# Designing a nanobody against a MaoC-like domain

The surface covered by this nanobody, on a bacterial MaoC-like domain-containing protein, centred on a short helix bearing both acidic and hydrophobic side chains. Beside it lay a strand, the loop leading into the helix, part of a second helix and another loop.

Target sequence: MNTFTYDEITVGQKITFQAGITPEHMEMFRAITGDQNPLHTDPAFARGKGQPGRVVYGMLTAAFLSTVAGVYLPGERSLIHEVNVKFVKPLLLYNSGDLSITAEVTEKHDLFRQLTLKVSVVDAKGIKVLRAVMKVGVSE

Starting nanobody: QLQLVESGGGLVQAGGSMRLSCAASGSIIGRLTGWHRQAPGKQRELVAAIANGITAYDDSVKGRFTISRDNTKNTVYLQMNSLKVEDTAVYYCARTERIFSSERYWGQGTQVTVSS

Computed backbone of the complex, before any changes:
């Protein structure tokens, strides 16, 4: 877990980490949120919707934004102020085994000690599935 | 090396009960453990999962199967009640070393056969 102070962080600073989503993660997300949409659990239903298999919950993929801020950039000193997420492409469960998450500081706002982060999630085939802009406060 | 050893499988009549065990060579605390099954000619499918006091089940076993753990024995259990012929499969346990990793360790499997 990183502990960057506001003054240690520079515009253009970037982090990348790897993650994976398994059937177990899908069922835990279902249990926690109550999202029972068969797009995420039933391959035949997903094929009826034009997808080749089970689709990962978009909000589960987005949950890695919490890890971006809370673990990596700035880490412990973080408080998320705002998140804007775009789901660029459906993430298929069979492509979710090797996700790459990258975040870059695009702005600093000194009055509020706030970062603007540009975040992307790329699947195992190198396809961007999610992009986001985050506003993250950095405490003393 | 992490090792997972399943036990408790065998033959049982429909309507019966059976308990499977997955013993780990190391701590199960903070790990995501899943029970999977593979019927002849079918793909391996998740049956139940447990992490951090939260459990989840496939709809086909909900209400009949219970996943649980004993942290002092580093063992995860699958209690299977009201067994059906359709539950016949090789049952595998799997575990991740990090909660959001796709890297999983598998046991050798244990056969469960449900006869009518």
């Amino acid at each position: 877990m990183n502990t960057f102070t506001y003054d240690e962080i520079t515009v253009g600073q970037k982090i990348t980490f790897q993650a994976g989503i398994t059937p177990e993660h899908m069922e835990m997300f279902r249990a926690i949120t109550g999202d029972q949409n068969p797009l995420h659990t039933d391959p035949a239903f997903a094929r009826g919707k034009g997808q080749p298999g089970r689709v990962v919950y978009g909000m589960l993929t987005a949950a890695f934004l919490s890890t971006v801020a809370g673990v990596y950039l700035p880490g412990e000193r973080s408080l998320i102020h705002e998140v804007n997420v775009k789901f660029v492409k459906p993430l298929l469960l069979y492509n979710s085994g090797d996700l790459s998450i990258t975040a870059e500081v695009t702005e600093k706002h000194d009055l509020f000690r706030q970062l603007t982060l540009k975040v992307s999630v790329v699947d195992a085939k190198g396809i961007k599935v999610l992009r986001a802009v985050m506003k993250v406060g950095v405490s003393e | 090396q992490l090792q997972l050893v399943e036990s408790g499988g065998g033959l049982v009549q429909a309507g019966g009960s059976m308990r499977l065990s997955c013993a780990a060579s190391g701590s199960i605390i903070g790990r995501l453990t899943g029970w999977h099954r593979q019927a002849p000619g079918k793909q391996r499918e998740l049956v139940a999962a447990i992490a951090n006091g939260i459990t989840a089940y496939d709809d086909s076993v909900k209400g009949r199967f219970t996943i649980s753990r004993d942290n002092t024995k580093n063992t995860v259990y699958l209690q299977m009640n009201s067994l059906k012929v359709e539950d016949t499969a090789v049952y595998y346990c799997a575990r991740t070393e990090r909660i959001f990793s796709s890297e999983r360790y598998w046991g050798q499997g244990t056969q469960v056969t449900v006869s009518s």

All structures and outcomes described here were predicted by computation, and none was tested in the laboratory. Residues are numbered sequentially along each chain, not by an antibody scheme.

At the start, the nanobody's CDR1, CDR2 and nearby framework lay along the target helix from Pro23 to Ile32, while CDR3 reached the target's Gly20, Phe64 and Gly97. Each mutant carried one or two substitutions in the nanobody and was compared with the reference, the best design up to that point.

## CDR3 and the surface beside the helix

The mutant I50T/F100P ranked far worse than the starting design. In the reference, CDR2 residue Ile50 only grazed the target's Met28, whereas CDR3 residue Phe100 packed against the target's His25 and Phe64 and formed a backbone-to-backbone hydrogen bond with its Gly20. The mutant could not be placed reliably on the target. Proline has no amide hydrogen and restricts the backbone, so it may have disrupted that pairing, although its effect was not separated from that of I50T.

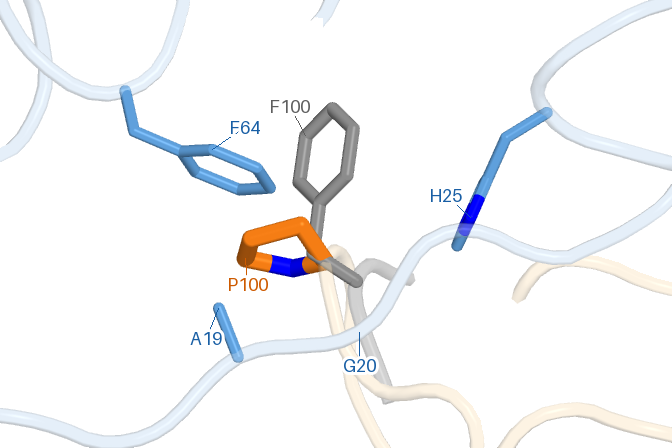
F100P is shown near target Ala19, Gly20, His25 and Phe64, with the old side chain in gray, the new one in orange and target residues in blue. Only one of the repeated predictions is pictured each time, with dashes for its possible hydrogen bonds; the text counts only contacts that most of the models share.

L32F/F100Y was expected to reduce affinity sharply. Leu32, in CDR1, had rested on Glu24, His25 and Met28 of the target helix. No dependable binding mode emerged for the mutant. A rigid ring at position 32 may have crowded the helix, and the added hydroxyl at position 100 may have suited the target's nonpolar Phe64 poorly.

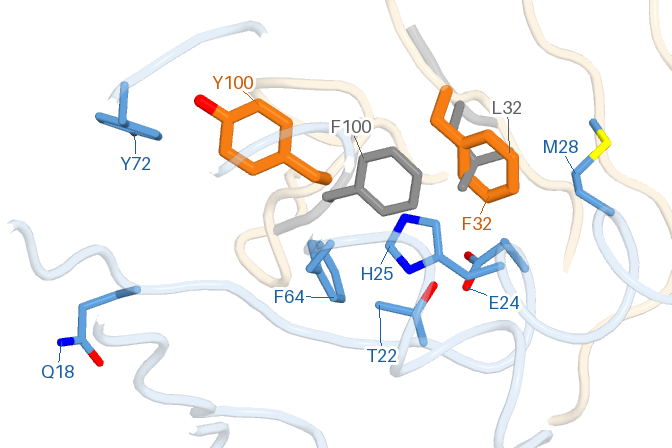
L32F/F100Y is shown with target residues including Glu24, His25, Met28 and Phe64.

On its own, F100I ranked worse. The contacts of Phe100 with target Gly20, His25 and Phe64 gave way to an uncertain placement. Isoleucine is also hydrophobic, but it is shorter and branches next to the backbone, which suggested that hydrophobicity alone was not enough in the starting background.

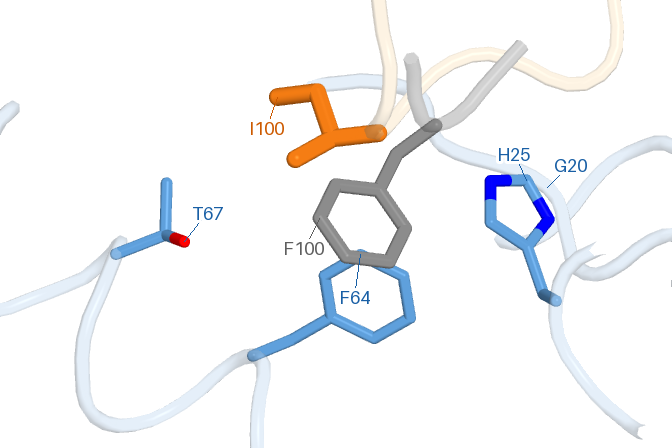
F100I is shown beside target Gly20, His25, Phe64 and Thr67.

Reduced affinity was expected for F100N/S102T. The binder's Ser102 had lain against target Gly97 and hydrogen-bonded to its backbone. Threonine kept the hydroxyl but added a methyl group, while asparagine put a polar amide where a ring had met target Phe64. Either could have contributed, and the modelled complex was too uncertain to distinguish them.

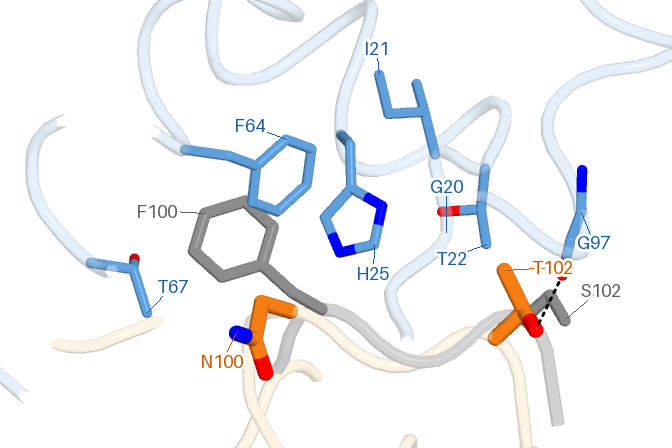
F100N/S102T is shown with target residues including Gly20, His25, Phe64 and Gly97.

The I99P/F100L mutant ranked worse, leaving the starting design as the reference. The backbone of the binder's Ile99 had hydrogen-bonded to target His25, next to the packing made by Phe100. Proline and leucine kept this stretch nonpolar but changed its flexibility and shape. With no trustworthy structure for the mutant, the contacts did not explain the loss.

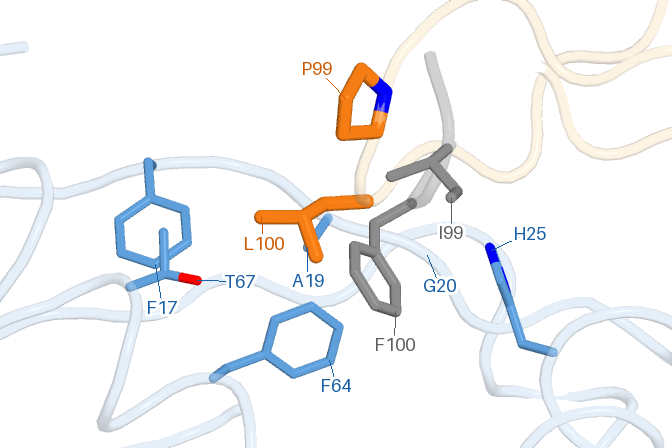
I99P/F100L is shown with target residues including Phe17, Gly20, His25 and Phe64.

## CDR2 and the target's Met28

A51Y/I54L was expected to enhance affinity, and it became the reference. The binder's Ala51 had scarcely reached target Met28, whereas Tyr51 packed against it. Leu54 kept the contacts that Ile54 had made with target Met28 and Ile32. Aromatic rings pair well with methionine's polarizable sulfur, so fuller coverage of this hydrophobic patch was a plausible explanation, but neither substitution was tested alone.

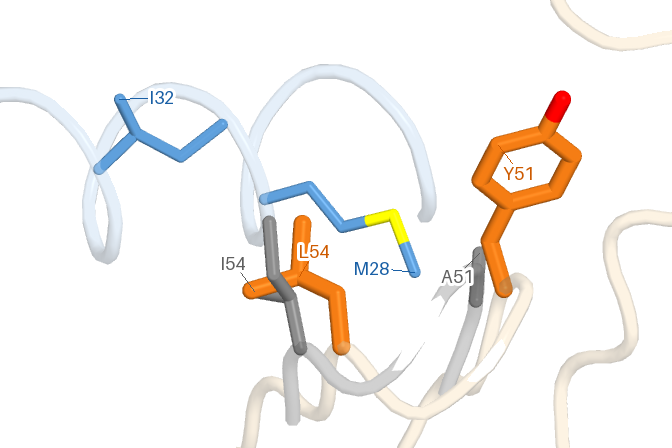
A51Y/I54L is shown against target Met28 and Ile32.

Against this new reference, I50F/Y51F ranked far worse. The binder's Ile50 had made only slight contact with target Met28, on which Tyr51 packed, and the mutant had no well-defined position on the target. Extra bulk at position 50 might have distorted CDR2, or the lost hydroxyl at position 51 might have mattered.

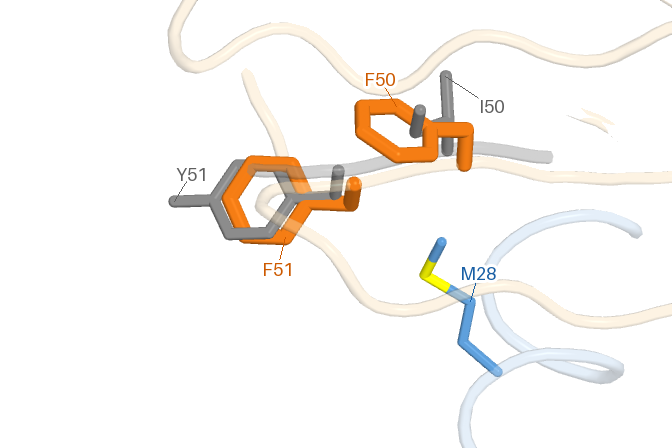
I50F/Y51F is shown beside target Met28.

## CDR1 and CDR3 around the start of the helix

I99P/F100I ranked about the same as the reference and was not kept. In that reference, Ile99 packed on target His25, whereas Pro99 made a backbone hydrogen bond to it. Phe100 had packed on target His25, Leu60 and Phe64. Ile100 retained the target's Phe64 and the backbone bond to its Gly20, but exchanged the other contacts for Phe17 and Ala19 on the target strand. The binder's Ser102 also settled against target Gly20. Gains and losses appeared to balance, so position 100 did not strictly require a ring.

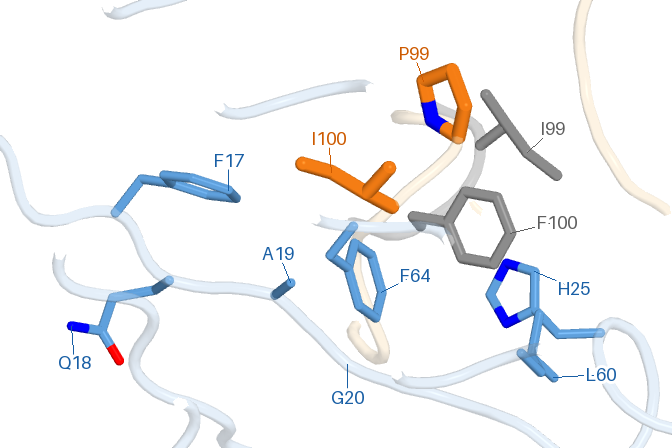
I99P/F100I is shown with target residues including Phe17, Ala19, Gly20, His25 and Phe64.

The single substitution R31Y was expected to reduce affinity greatly. Arg31, in CDR1, had no persistent contact with the target, yet the mutant lacked a reliable binding mode. Direct contacts did not explain this, though an effect on the loop carrying Leu32 was possible.

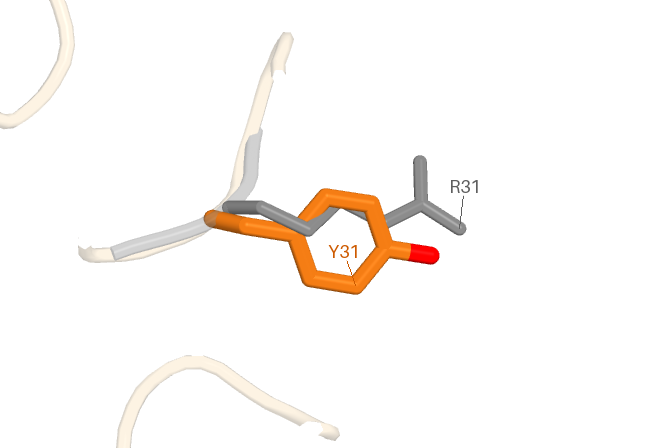
R31Y is shown with no target residue near enough to be drawn.

L32N/A49G ranked far worse. Leu32 had packed on target Glu24, His25 and Met28, and Ala49 of CDR2 on the same Glu24. No convincing complex was obtained. Both substitutions removed nonpolar surface facing the helix, one by introducing an amide and the other by deleting a methyl group, which probably loosened the central packing.

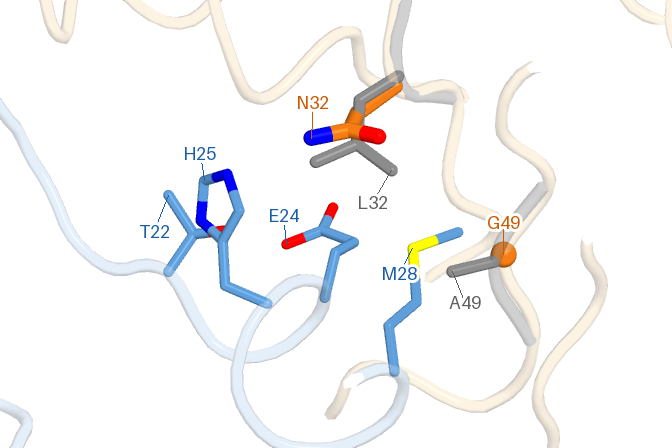
L32N/A49G is overlaid on the earlier design's pose, with target Thr22, Glu24, His25 and Met28.

For S101E/S102Y, the expectation was reduced affinity. In this reference both CDR3 serines brushed target Gly20, and Ser102 also lightly met target Ala19 and Gly97. The mutant's placement was uncertain. Glycines let a partner approach the backbone closely, so a charged glutamate or a bulky tyrosine may have been hard to accommodate there.

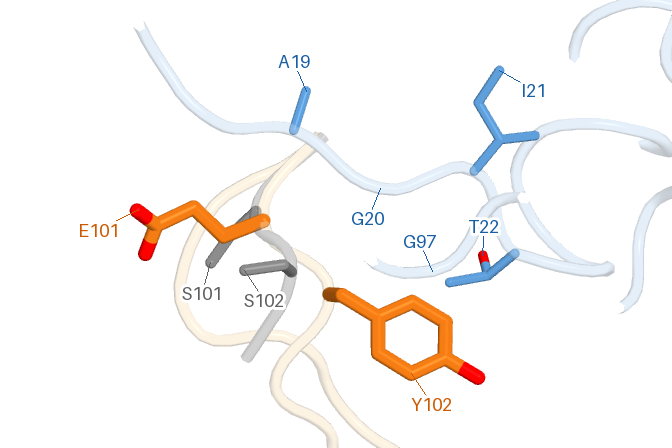
S101E/S102Y is shown near target Ala19, Gly20, Ile21, Thr22 and Gly97.

A far worse ranking followed G34Y/S101Y. Gly34 of CDR1 had just reached target Glu24, as Ser101 had target Gly20. The mutant could not be positioned with confidence. Two small residues had become large rings, and crowding was a reasonable inference, since a light contact need not mean that there is room to fill.

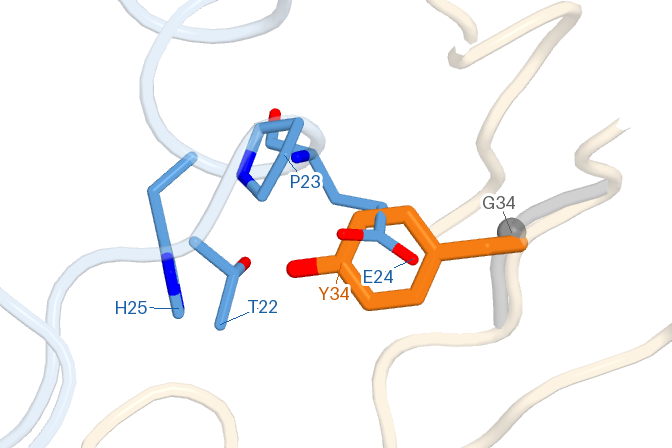
G34Y is overlaid on the earlier design's pose, with target Thr22, Pro23, Glu24 and His25.

L32H/Y57L was expected to reduce affinity substantially, so A51Y/I54L remained the reference. Histidine put a polar ring in place of the leucine that lay on target Glu24, His25 and Met28. Tyr57 of CDR2 had only skimmed target Glu27 and Arg30, though it might have supported the nanobody's own fold. No credible arrangement emerged, and either loss could have been responsible.

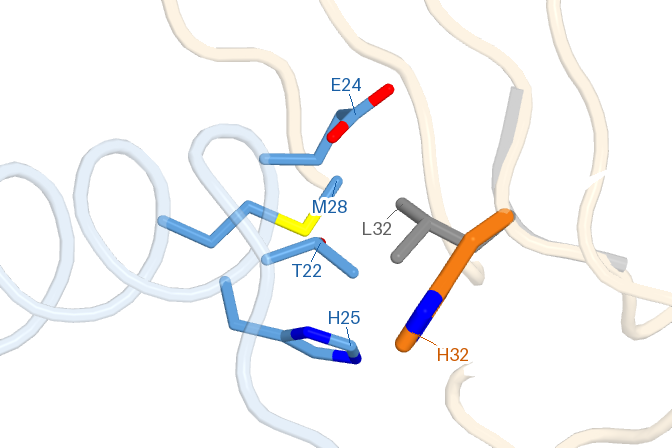
L32H is overlaid on the earlier design's pose, with target Thr22, Glu24, His25 and Met28.

## The ends of the helix and the adjoining strand

T96H ranked better and was carried forward. Thr96, at the base of CDR3, had made no lasting contact with the target. His96 hydrogen-bonded to target Thr22 and packed against both Thr22 and Glu24. The longer imidazole side chain, able to donate or accept a hydrogen bond, apparently bridged a gap to this polar site. Because it was the only substitution, the gain could be assigned to it.

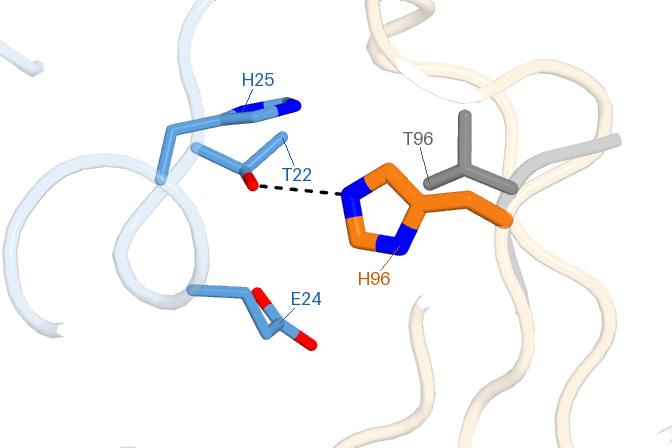
T96H is shown beside target Thr22, Glu24 and His25.

Expected affinity was essentially unchanged by T55Q, which was not retained. Thr55 of CDR2 had made glancing contacts with target Met28 and Ala31, and Gln55 kept only the one with Ala31. The longer polar side chain found no new partner, consistent with a peripheral position.

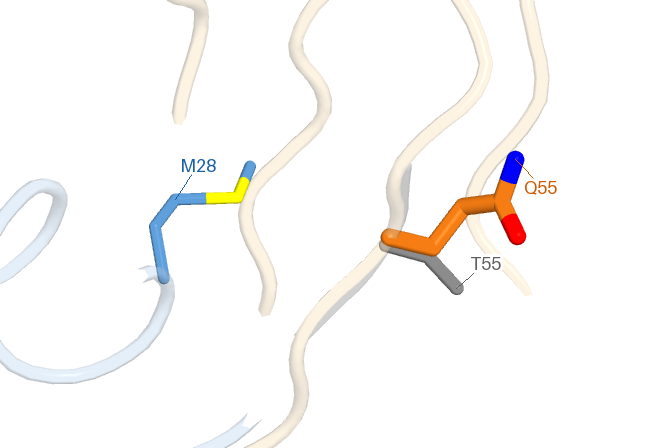
T55Q is shown near target Met28.

F100I/S102A was expected to enhance affinity and replaced the reference. Ile100 gave up the packing of Phe100 on target His25, kept target Phe64 and the backbone bond to Gly20, and gained the target's Phe17 and Ala19. Ser102 had hydrogen-bonded to the backbone of target Gly97 in the preceding reference. Ala102 lost that bond but still packed on Gly97 and added target Gly20.

The two compact nonpolar residues may have seated CDR3 more closely against the strand and loops. F100I had now been unfavorable alone, neutral with I99P and favorable with S102A, each time in a different background, so the credit belonged to the pair in this setting.

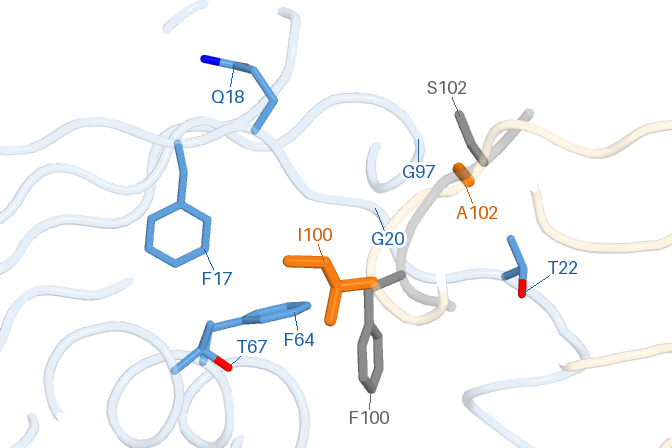
F100I/S102A is shown with target residues including Phe17, Gly20, Phe64 and Gly97.

The L32E/H96N mutant ranked far worse and was discarded. Leu32 had covered target Glu24, His25 and Met28, while His96 had engaged target Thr22 and Glu24. The mutant's binding mode was unresolved. Glutamate would have brought a negative charge close to target Glu24, and the shorter asparagine might not have reached target Thr22.

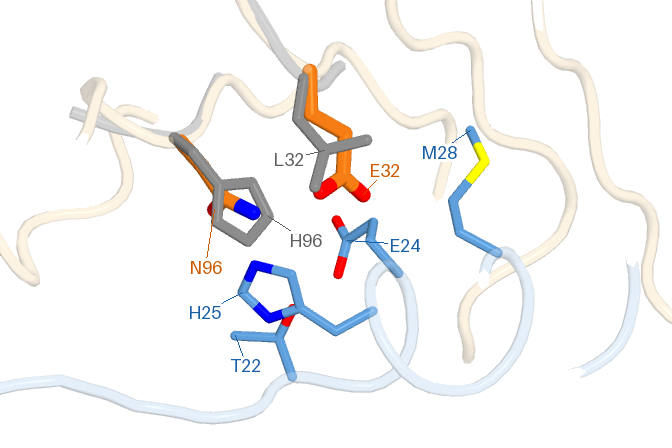
L32E/H96N is overlaid on the earlier design's pose, with target Thr22, Glu24, His25 and Met28.

## The interface as a whole

The best design carried A51Y/I54L/T96H/F100I/S102A and ranked far better than the start, with a confidently predicted interface.

Final nanobody: QLQLVESGGGLVQAGGSMRLSCAASGSIIGRLTGWHRQAPGKQRELVAAIYNGLTAYDDSVKGRFTISRDNTKNTVYLQMNSLKVEDTAVYYCARHERIISAERYWGQGTQVTVSS

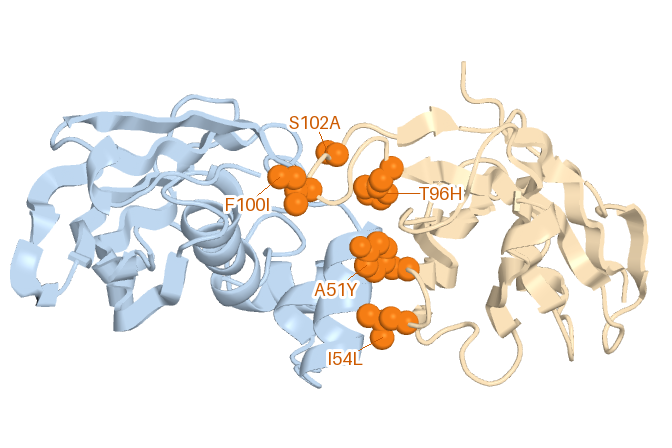
The final complex is shown with the target in pale blue, the binder in pale orange and the side chains that differ from the start as orange spheres.

Along the target helix, the predictions favored nonpolar packing by the binder's Leu32, Leu46, Ala49, Leu54 and Ala56. Tyr51 arrived with Leu54 in a favorable pair, although it was not among the main final contacts. Polar partners surrounded this packing: the binder's His36 and Arg104 made a hydrogen bond and a salt bridge to target Glu24, His96 bonded to target Thr22, and Asp59 paired with target Arg30. The binder's Asp58 remained near the like charge of target Glu27, a possible liability that was never tested.

In CDR3, the predictions favored histidine at position 96 and a hydrophobic residue at 100 that preserved the backbone bond to target Gly20, best realized as isoleucine together with a small alanine at 102. They disfavored mutants with proline or asparagine at 100, tyrosine in place of Arg31, or large side chains at 34, 101 and 102. Every mutant that replaced Leu32 with an aromatic, polar or acidic residue also ranked far worse. Most of these warnings came from paired substitutions, but together they favored keeping the central aliphatic packing intact and adding well-matched contacts around it.